Biochemist: The target is a redoxin domain protein from Gammaproteobacteria.

Target sequence: MNLRTRVWIAAIGLITSAGVAHALTADEAPRAPEFFATQAEQWINSPPLSLQDLEGKVVLLEFWTFGCHNCVRSIPWVKAMQERYRDDGLRVIGVHTPEFSYERSASAVRDKVRELAIRHPVMLDNDYAYWNAMGNRYWPAFYLIDRRGRVRQAWAGEIRNGSTRGREIQHQLEAILAE

Starting binder: MKFKDLTPEQQKAVRAELAVAKKAFMKENDMTAAQQMFFNLYLYNALPELEVEDIIAKFPEILARVRAGQ

A model of the two together, with the target as the first chain:
Amino acid sequence: MNLRTRVWIAAIGLITSAGVAHALTADEAPRAPEFFATQAEQWINSPPLSLQDLEGKVVLLEFWTFGCHNCVRSIPWVKAMQERYRDDGLRVIGVHTPEFSYERSASAVRDKVRELAIRHPVMLDNDYAYWNAMGNRYWPAFYLIDRRGRVRQAWAGEIRNGSTRGREIQHQLEAILAE
Amino acid sequence: MKFKDLTPEQQKAVRAELAVAKKAFMKENDMTAAQQMFFNLYLYNALPELEVEDIIAKFPEILARVRAGQ
């Protein structure tokens, strides 16, 4: 193997690694932290889940609290995404992190989940453990986690059915599902 | 000393200082909500292995990663 061949292979390797590594190196998406809630009482509509249990699924994760109007107005869009893409490997996880003391009641959260006809799993985050681990600062906030547990997209604020924001997120969700 | 090797009390004190430094840095750089969310994820992914005295010095590198991923 001569010097030109070595340089050519190295140059191709660097270009190929840089081009292919857009998802694998300096631009590699951050990992989502594992869920801390291990007790059945911390979960609604599900036994306790881990991100390891969800490996191979795309996860739409929502931080919400039932007293947040923007959160409640976003639920129809969240339910529509779950309904449309469940069989394509989408899973929705709600993280209920209270803003006010009356929102800390597990029975109140369960009642509200029932009233809103929420069928996806909800994790209770009364101690802000998951909120803090994600570095979240917003209600509502949405995180799109790919099949390998990497956070690919994030949005803060209300998402309404039929909105431009809702369509943009839906397109990115479809793209990540197709990977 | 790496962040992960601190006591829980020391970690709490460092996180309180980081919250102040992060807020100032994010405002100074006009970070969008999405950029702030990714900044926090990258920071917390790296935090256990960072030397405590180097954490804030990493903020420009973390922001560069956030912007490169857009």

Structural biologist: The structures and all changes in binding are computed predictions, not measurements.

Biochemist: What does the first trial, A33R+M37V+F38W+N40D, do to the binder?

Structural biologist: Predicted binding is much weaker. All four mutations sit in the binder's second helix. R33 keeps alanine's contact with target Y138, but the shorter V37 loses target Y143 and W155, and W38 loses target P30. D40 trades a hydrogen bond to the target's G135 backbone for a salt bridge with its R137. The binder also shifts, and its Y42 loses a hydrogen bond to the target's E28 backbone. Lost packing may outweigh the new charge pair, though no single mutation can be blamed.

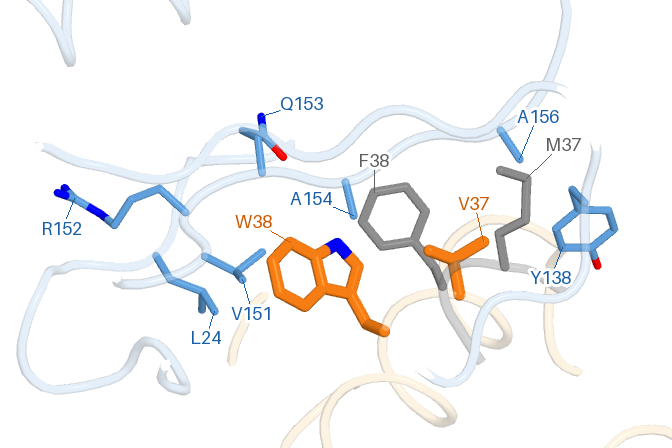
F38W and M37V near target Y138, V151 and A154, with old side chains in gray, new ones in orange and target residues in blue. In every panel, a dashed line is a polar contact in that particular model; only those that persist from model to model count as bonds in the text.

Biochemist: And M37F on its own?

Structural biologist: That also gives far weaker predicted binding, with no reliable placement of the binder. Methionine lies against target Y138, Y143, A154 and W155. Its flexible chain can probably follow that surface in a way a rigid ring cannot.

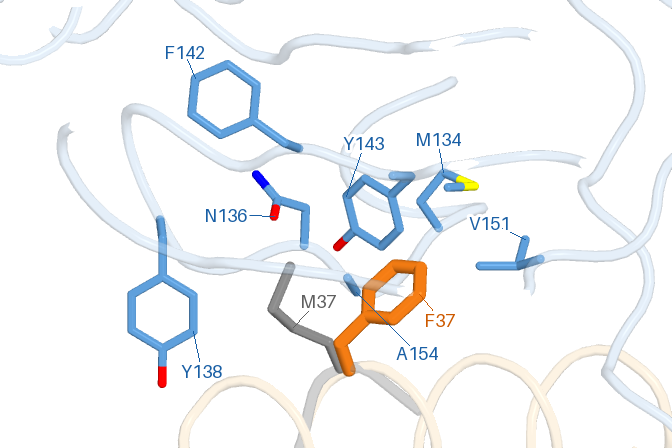
M37F laid onto the earlier pose, near target Y138, Y143 and A154.

Biochemist: How does A19K fare?

Structural biologist: Predicted binding is stronger, so it becomes the current lead. Neither alanine nor lysine at this position in the first helix makes steady contact with the target, so the contacts don't explain the gain.

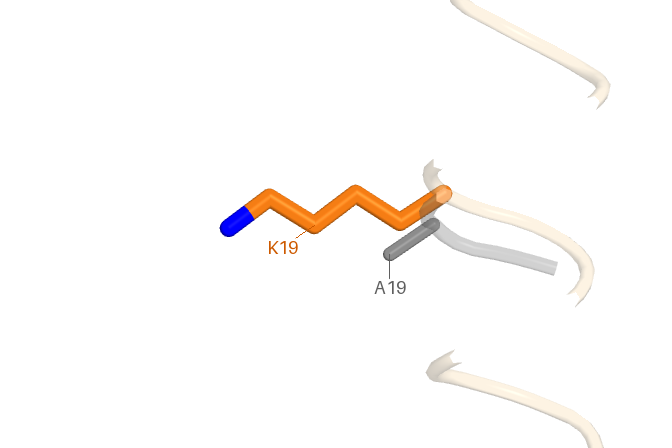
A19K, with no target residue close enough to be drawn.

Biochemist: What happens with N40E?

Structural biologist: The variant is predicted to bind much more weakly than the current lead, and finds no convincing pose. Asparagine rests against target G135 and hydrogen-bonds to its backbone. Glutamate is longer and has no side-chain hydrogen-bond donor, so it may fit poorly this close to the target's main chain.

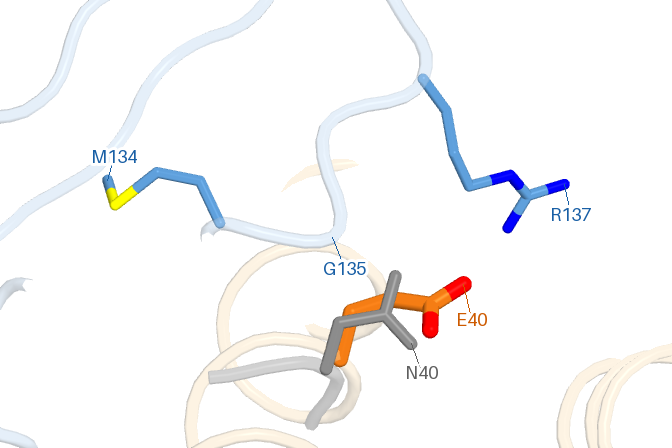
N40E beside target M134, G135 and R137.

Biochemist: And its neighbor, with L41P?

Structural biologist: Again predicted binding is far weaker, and the pose is uncertain. Leucine fills a hydrophobic patch formed by target P30, M134, Y143 and V151. Proline has less reach and lacks the backbone NH a helix needs, so it probably harms both the packing and the second helix.

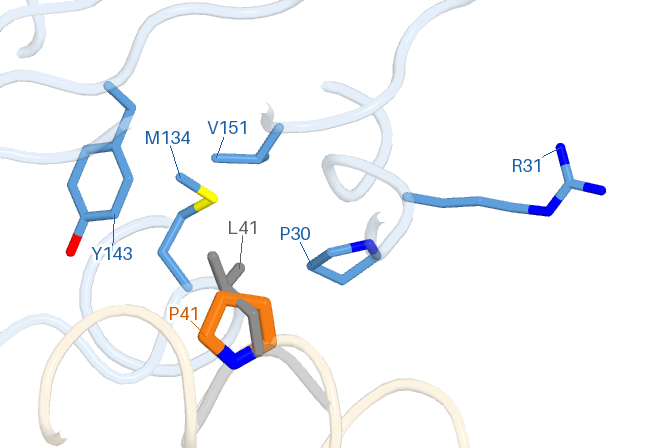
L41P laid onto the earlier pose, near target P30, M134, Y143 and V151.

Biochemist: What about Y44S?

Structural biologist: Much weaker binding is predicted. The tyrosine lies against target G135, whereas serine hydrogen-bonds to the backbone of target A133, and the binder shifts. Glycine leaves the backbone exposed for a flat ring to cover, and a small polar group seems a poor substitute.

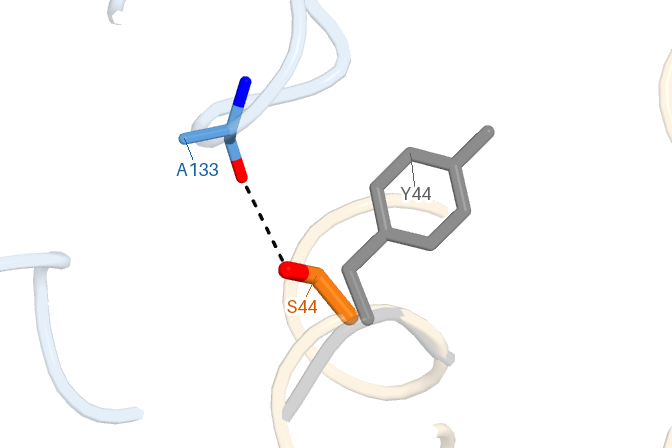
Y44S near target A133, with the old binder laid onto the new pose.

Biochemist: What does A34R do?

Structural biologist: It makes predicted binding stronger and joins A19K in the current lead. Alanine, in the second helix, only grazes target A154. Arginine reaches out to hydrogen-bond with target Q153 and the backbone of target H22. The pose adjusts, with binder F38 exchanging target R152 for L24. A long hydrogen-bond donor appears to reach partners that alanine leaves unused.

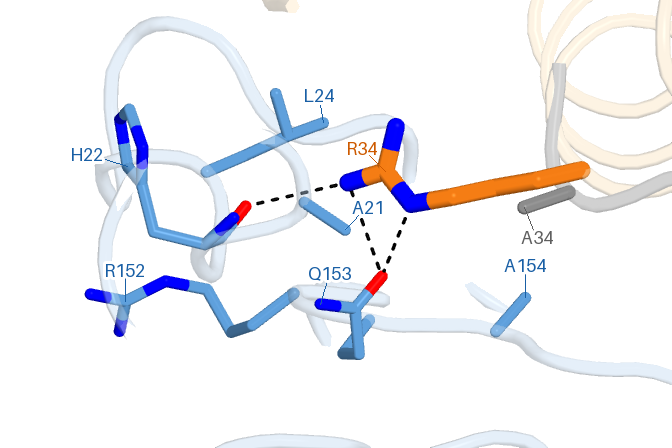
A34R among target H22, L24, Q153 and A154.

Biochemist: How does N45Q compare?

Structural biologist: Predicted binding is weaker, so the current lead stays. Both amides, in the second helix, hydrogen-bond to the backbone of target R31 and touch target P30. The longer glutamine loses the packing against R31, which may be the cost, even though binder F38 regains target R152.

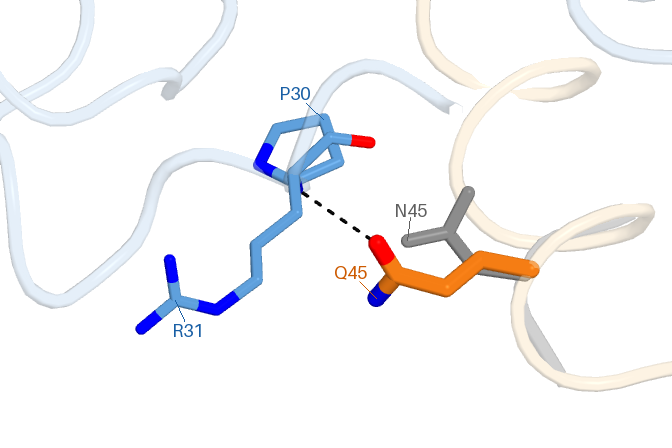
N45Q beside target P30 and R31, with the old binder laid onto the new pose.

Biochemist: And G69A, in the third helix?

Structural biologist: Predicted binding is essentially unchanged, and the mutation is not kept. Glycine only brushes target L24 and E28. Alanine's methyl group settles against L24, but this peripheral contact apparently adds little.

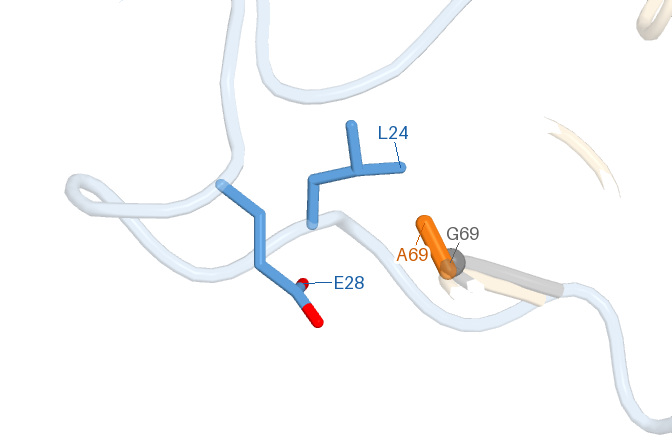
G69A near target L24 and E28.

Biochemist: What comes of R34Y+F38V+N40K+Y42P?

Structural biologist: Predicted binding is far weaker, with no dependable pose. The mutations remove R34's hydrogen bonds, F38's ring against target L24, P30, V151, Q153 and A154, and the bonds from N40 and Y42 to the target's backbone. They also put a proline in the second helix. Any of these could hurt, and the trial cannot separate them.

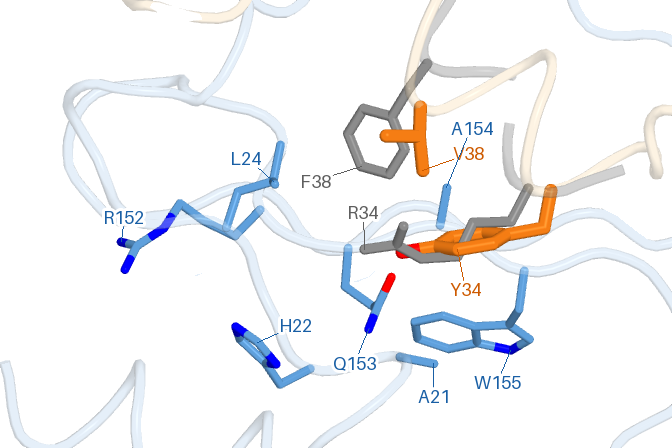
R34Y and F38V laid onto the earlier pose, near target H22, L24, Q153 and A154.

Biochemist: And K22Q+D30G+N40G+N45Q?

Structural biologist: Together they give stronger predicted binding, and all four enter the current lead. Q22, in the first helix, skims target R137, while loop position 30 has no steady contact before or after. G40 gives up asparagine's hydrogen bond and just brushes target M134 and G135. Q45 keeps the bond to the target's R31 backbone.

Elsewhere, binder R15 now meets target N132, M26 meets target R137, and R34 lies against target Q153. Binder L41 loses target Y143, and the hydrogen bonds from Q36 to target R137 and from Y42 to target E28 disappear. Removing the side chain at 40 may let the helices settle closer, and losing lysine may ease repulsion from R137, but neither is tested alone. N45Q by itself weakens predicted binding, so it may simply be carried by the others.

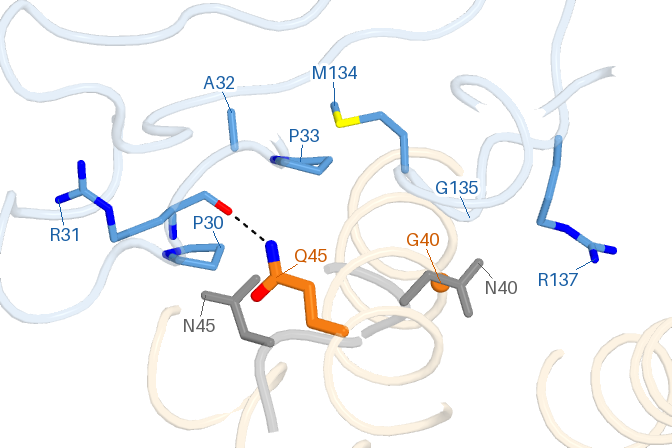
N45Q and N40G near target P30, R31, M134 and G135.

Biochemist: What does A33Y change?

Structural biologist: Predicted binding stays about the same. Tyrosine rests against target Y138 just as alanine does, and the larger ring finds no new partner.

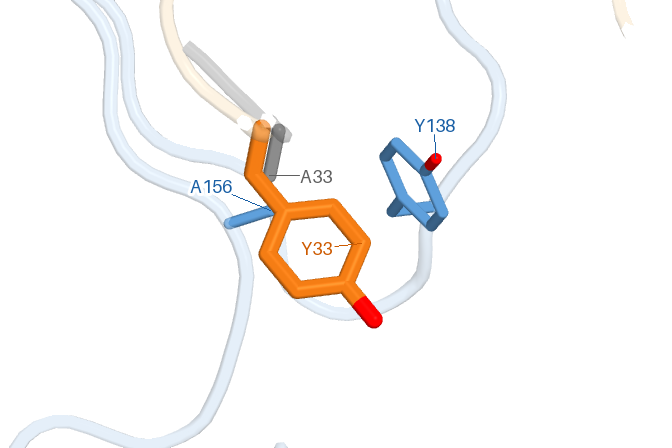
A33Y near target Y138 and A156.

Biochemist: And A33T?

Structural biologist: It too leaves predicted binding about level, so the current lead keeps alanine. Threonine maintains the Y138 contact, suggesting that this position tolerates quite different shapes.

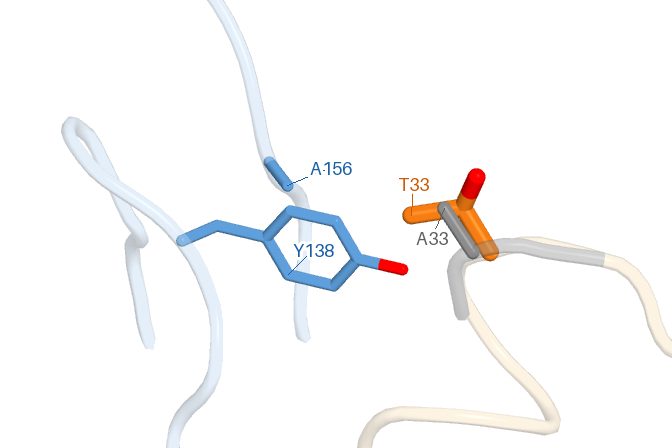
A33T near target Y138 and A156.

Biochemist: How about L41V?

Structural biologist: Weaker binding is predicted. Valine still touches target P30 and M134 and picks up Y143, but loses V151 and the main-chain hydrogen bond with M134. The binder shifts: its Y42 regains the bond to target E28, while its M26 leaves target R137 and its R34 leaves target A21. The shorter, branched side chain probably cannot fill the patch without moving the helix.

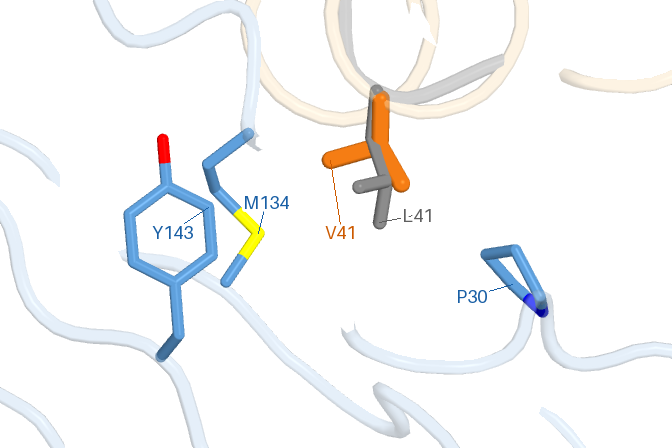
L41V near target P30, M134 and Y143, with the old binder laid onto the new pose.

Biochemist: What is the result of R15Q+R34N+G40R+Y42M?

Structural biologist: The combination makes predicted binding weaker. Q15 loses target N132. N34 hydrogen-bonds to target Q153 and the A154 backbone, but no longer reaches A21 or H22. R40 bonds to the target's G135 backbone while bringing a positive charge close to its R137, and M42 preserves the contact with target P30. New hydrogen bonds form elsewhere, but binder M26, A33 and M37 each lose packing. Repulsion and a looser fit could both contribute.

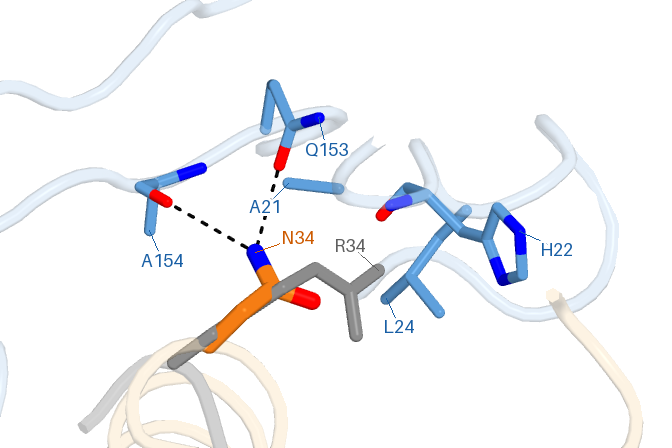
R34N near target A21, H22, Q153 and A154.

Biochemist: And Q36F+M37S+Y44R+Q45D?

Structural biologist: Predicted binding is much weaker, and no pose can be trusted. F36 cannot make glutamine's hydrogen bond to target Y138, and serine is too small to cover M37's broad hydrophobic patch. R44 replaces the ring lying on target N132 and G135, while D45 lacks the amide of the residue that bonds to target R31's backbone. The damage cannot be assigned to any one of them.

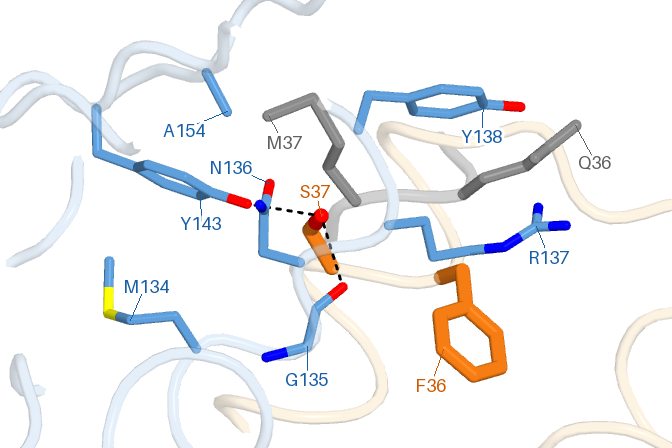
M37S and Q36F near target R137, Y138, Y143 and A154.

Biochemist: What does R34F do?

Structural biologist: It leaves predicted binding far weaker. Phenylalanine lies against target L24 and Q153, but cannot make arginine's hydrogen bonds to H22 and Q153. Binder A33 also loses target Y138, although Y42 regains its bond to target E28. This site seems to reward polar reach more than bulk.

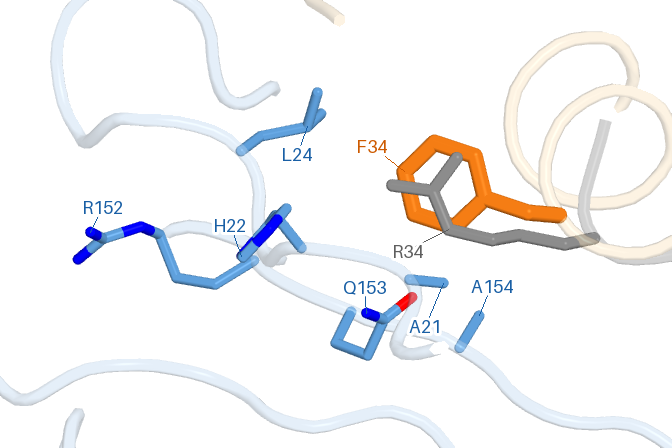
R34F among target H22, L24 and Q153.

Biochemist: Which design is best overall?

Structural biologist: The one carrying A19K+K22Q+D30G+A34R+N40G+N45Q. Its predicted binding is far stronger than the starting binder's, and its interface is modelled with confidence.

Final binder: MKFKDLTPEQQKAVRAELKVAQKAFMKENGMTARQQMFFGLYLYQALPELEVEDIIAKFPEILARVRAGQ

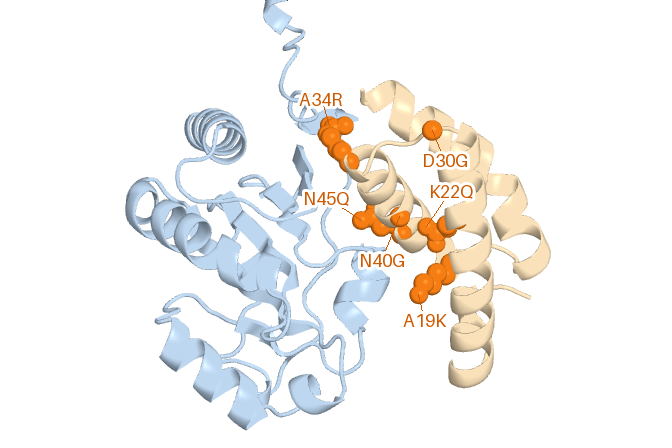
The final complex, with the target in pale blue, the binder in pale orange and side chains that differ from the start as orange spheres.

Biochemist: So what does this target want from a binder?

Structural biologist: The predictions favor a helix with a hydrophobic center. Flexible methionine at binder position 37 lies on target Y138, Y143 and the A154 to A156 strand, and leucine at 41 fits among target P30, M134 and V151. Phenylalanine at 38 sits alongside, though it is never changed alone.

Around that center, they favor arginine at 34 to hydrogen-bond with target H22 and Q153, and tyrosine at 44 to cover target G135. Amides at 36 and 45 bond to target Y138 and the R31 backbone, with asparagine preferred at 45 in the only direct comparison. Position 40 does best with glycine or asparagine, while 33 accepts alanine, threonine or tyrosine.

The things to avoid are aromatic rings at 34 and 37, smaller side chains at 41 and 44, proline within the binding helix, and glutamate, or probably any charged residue, at 40.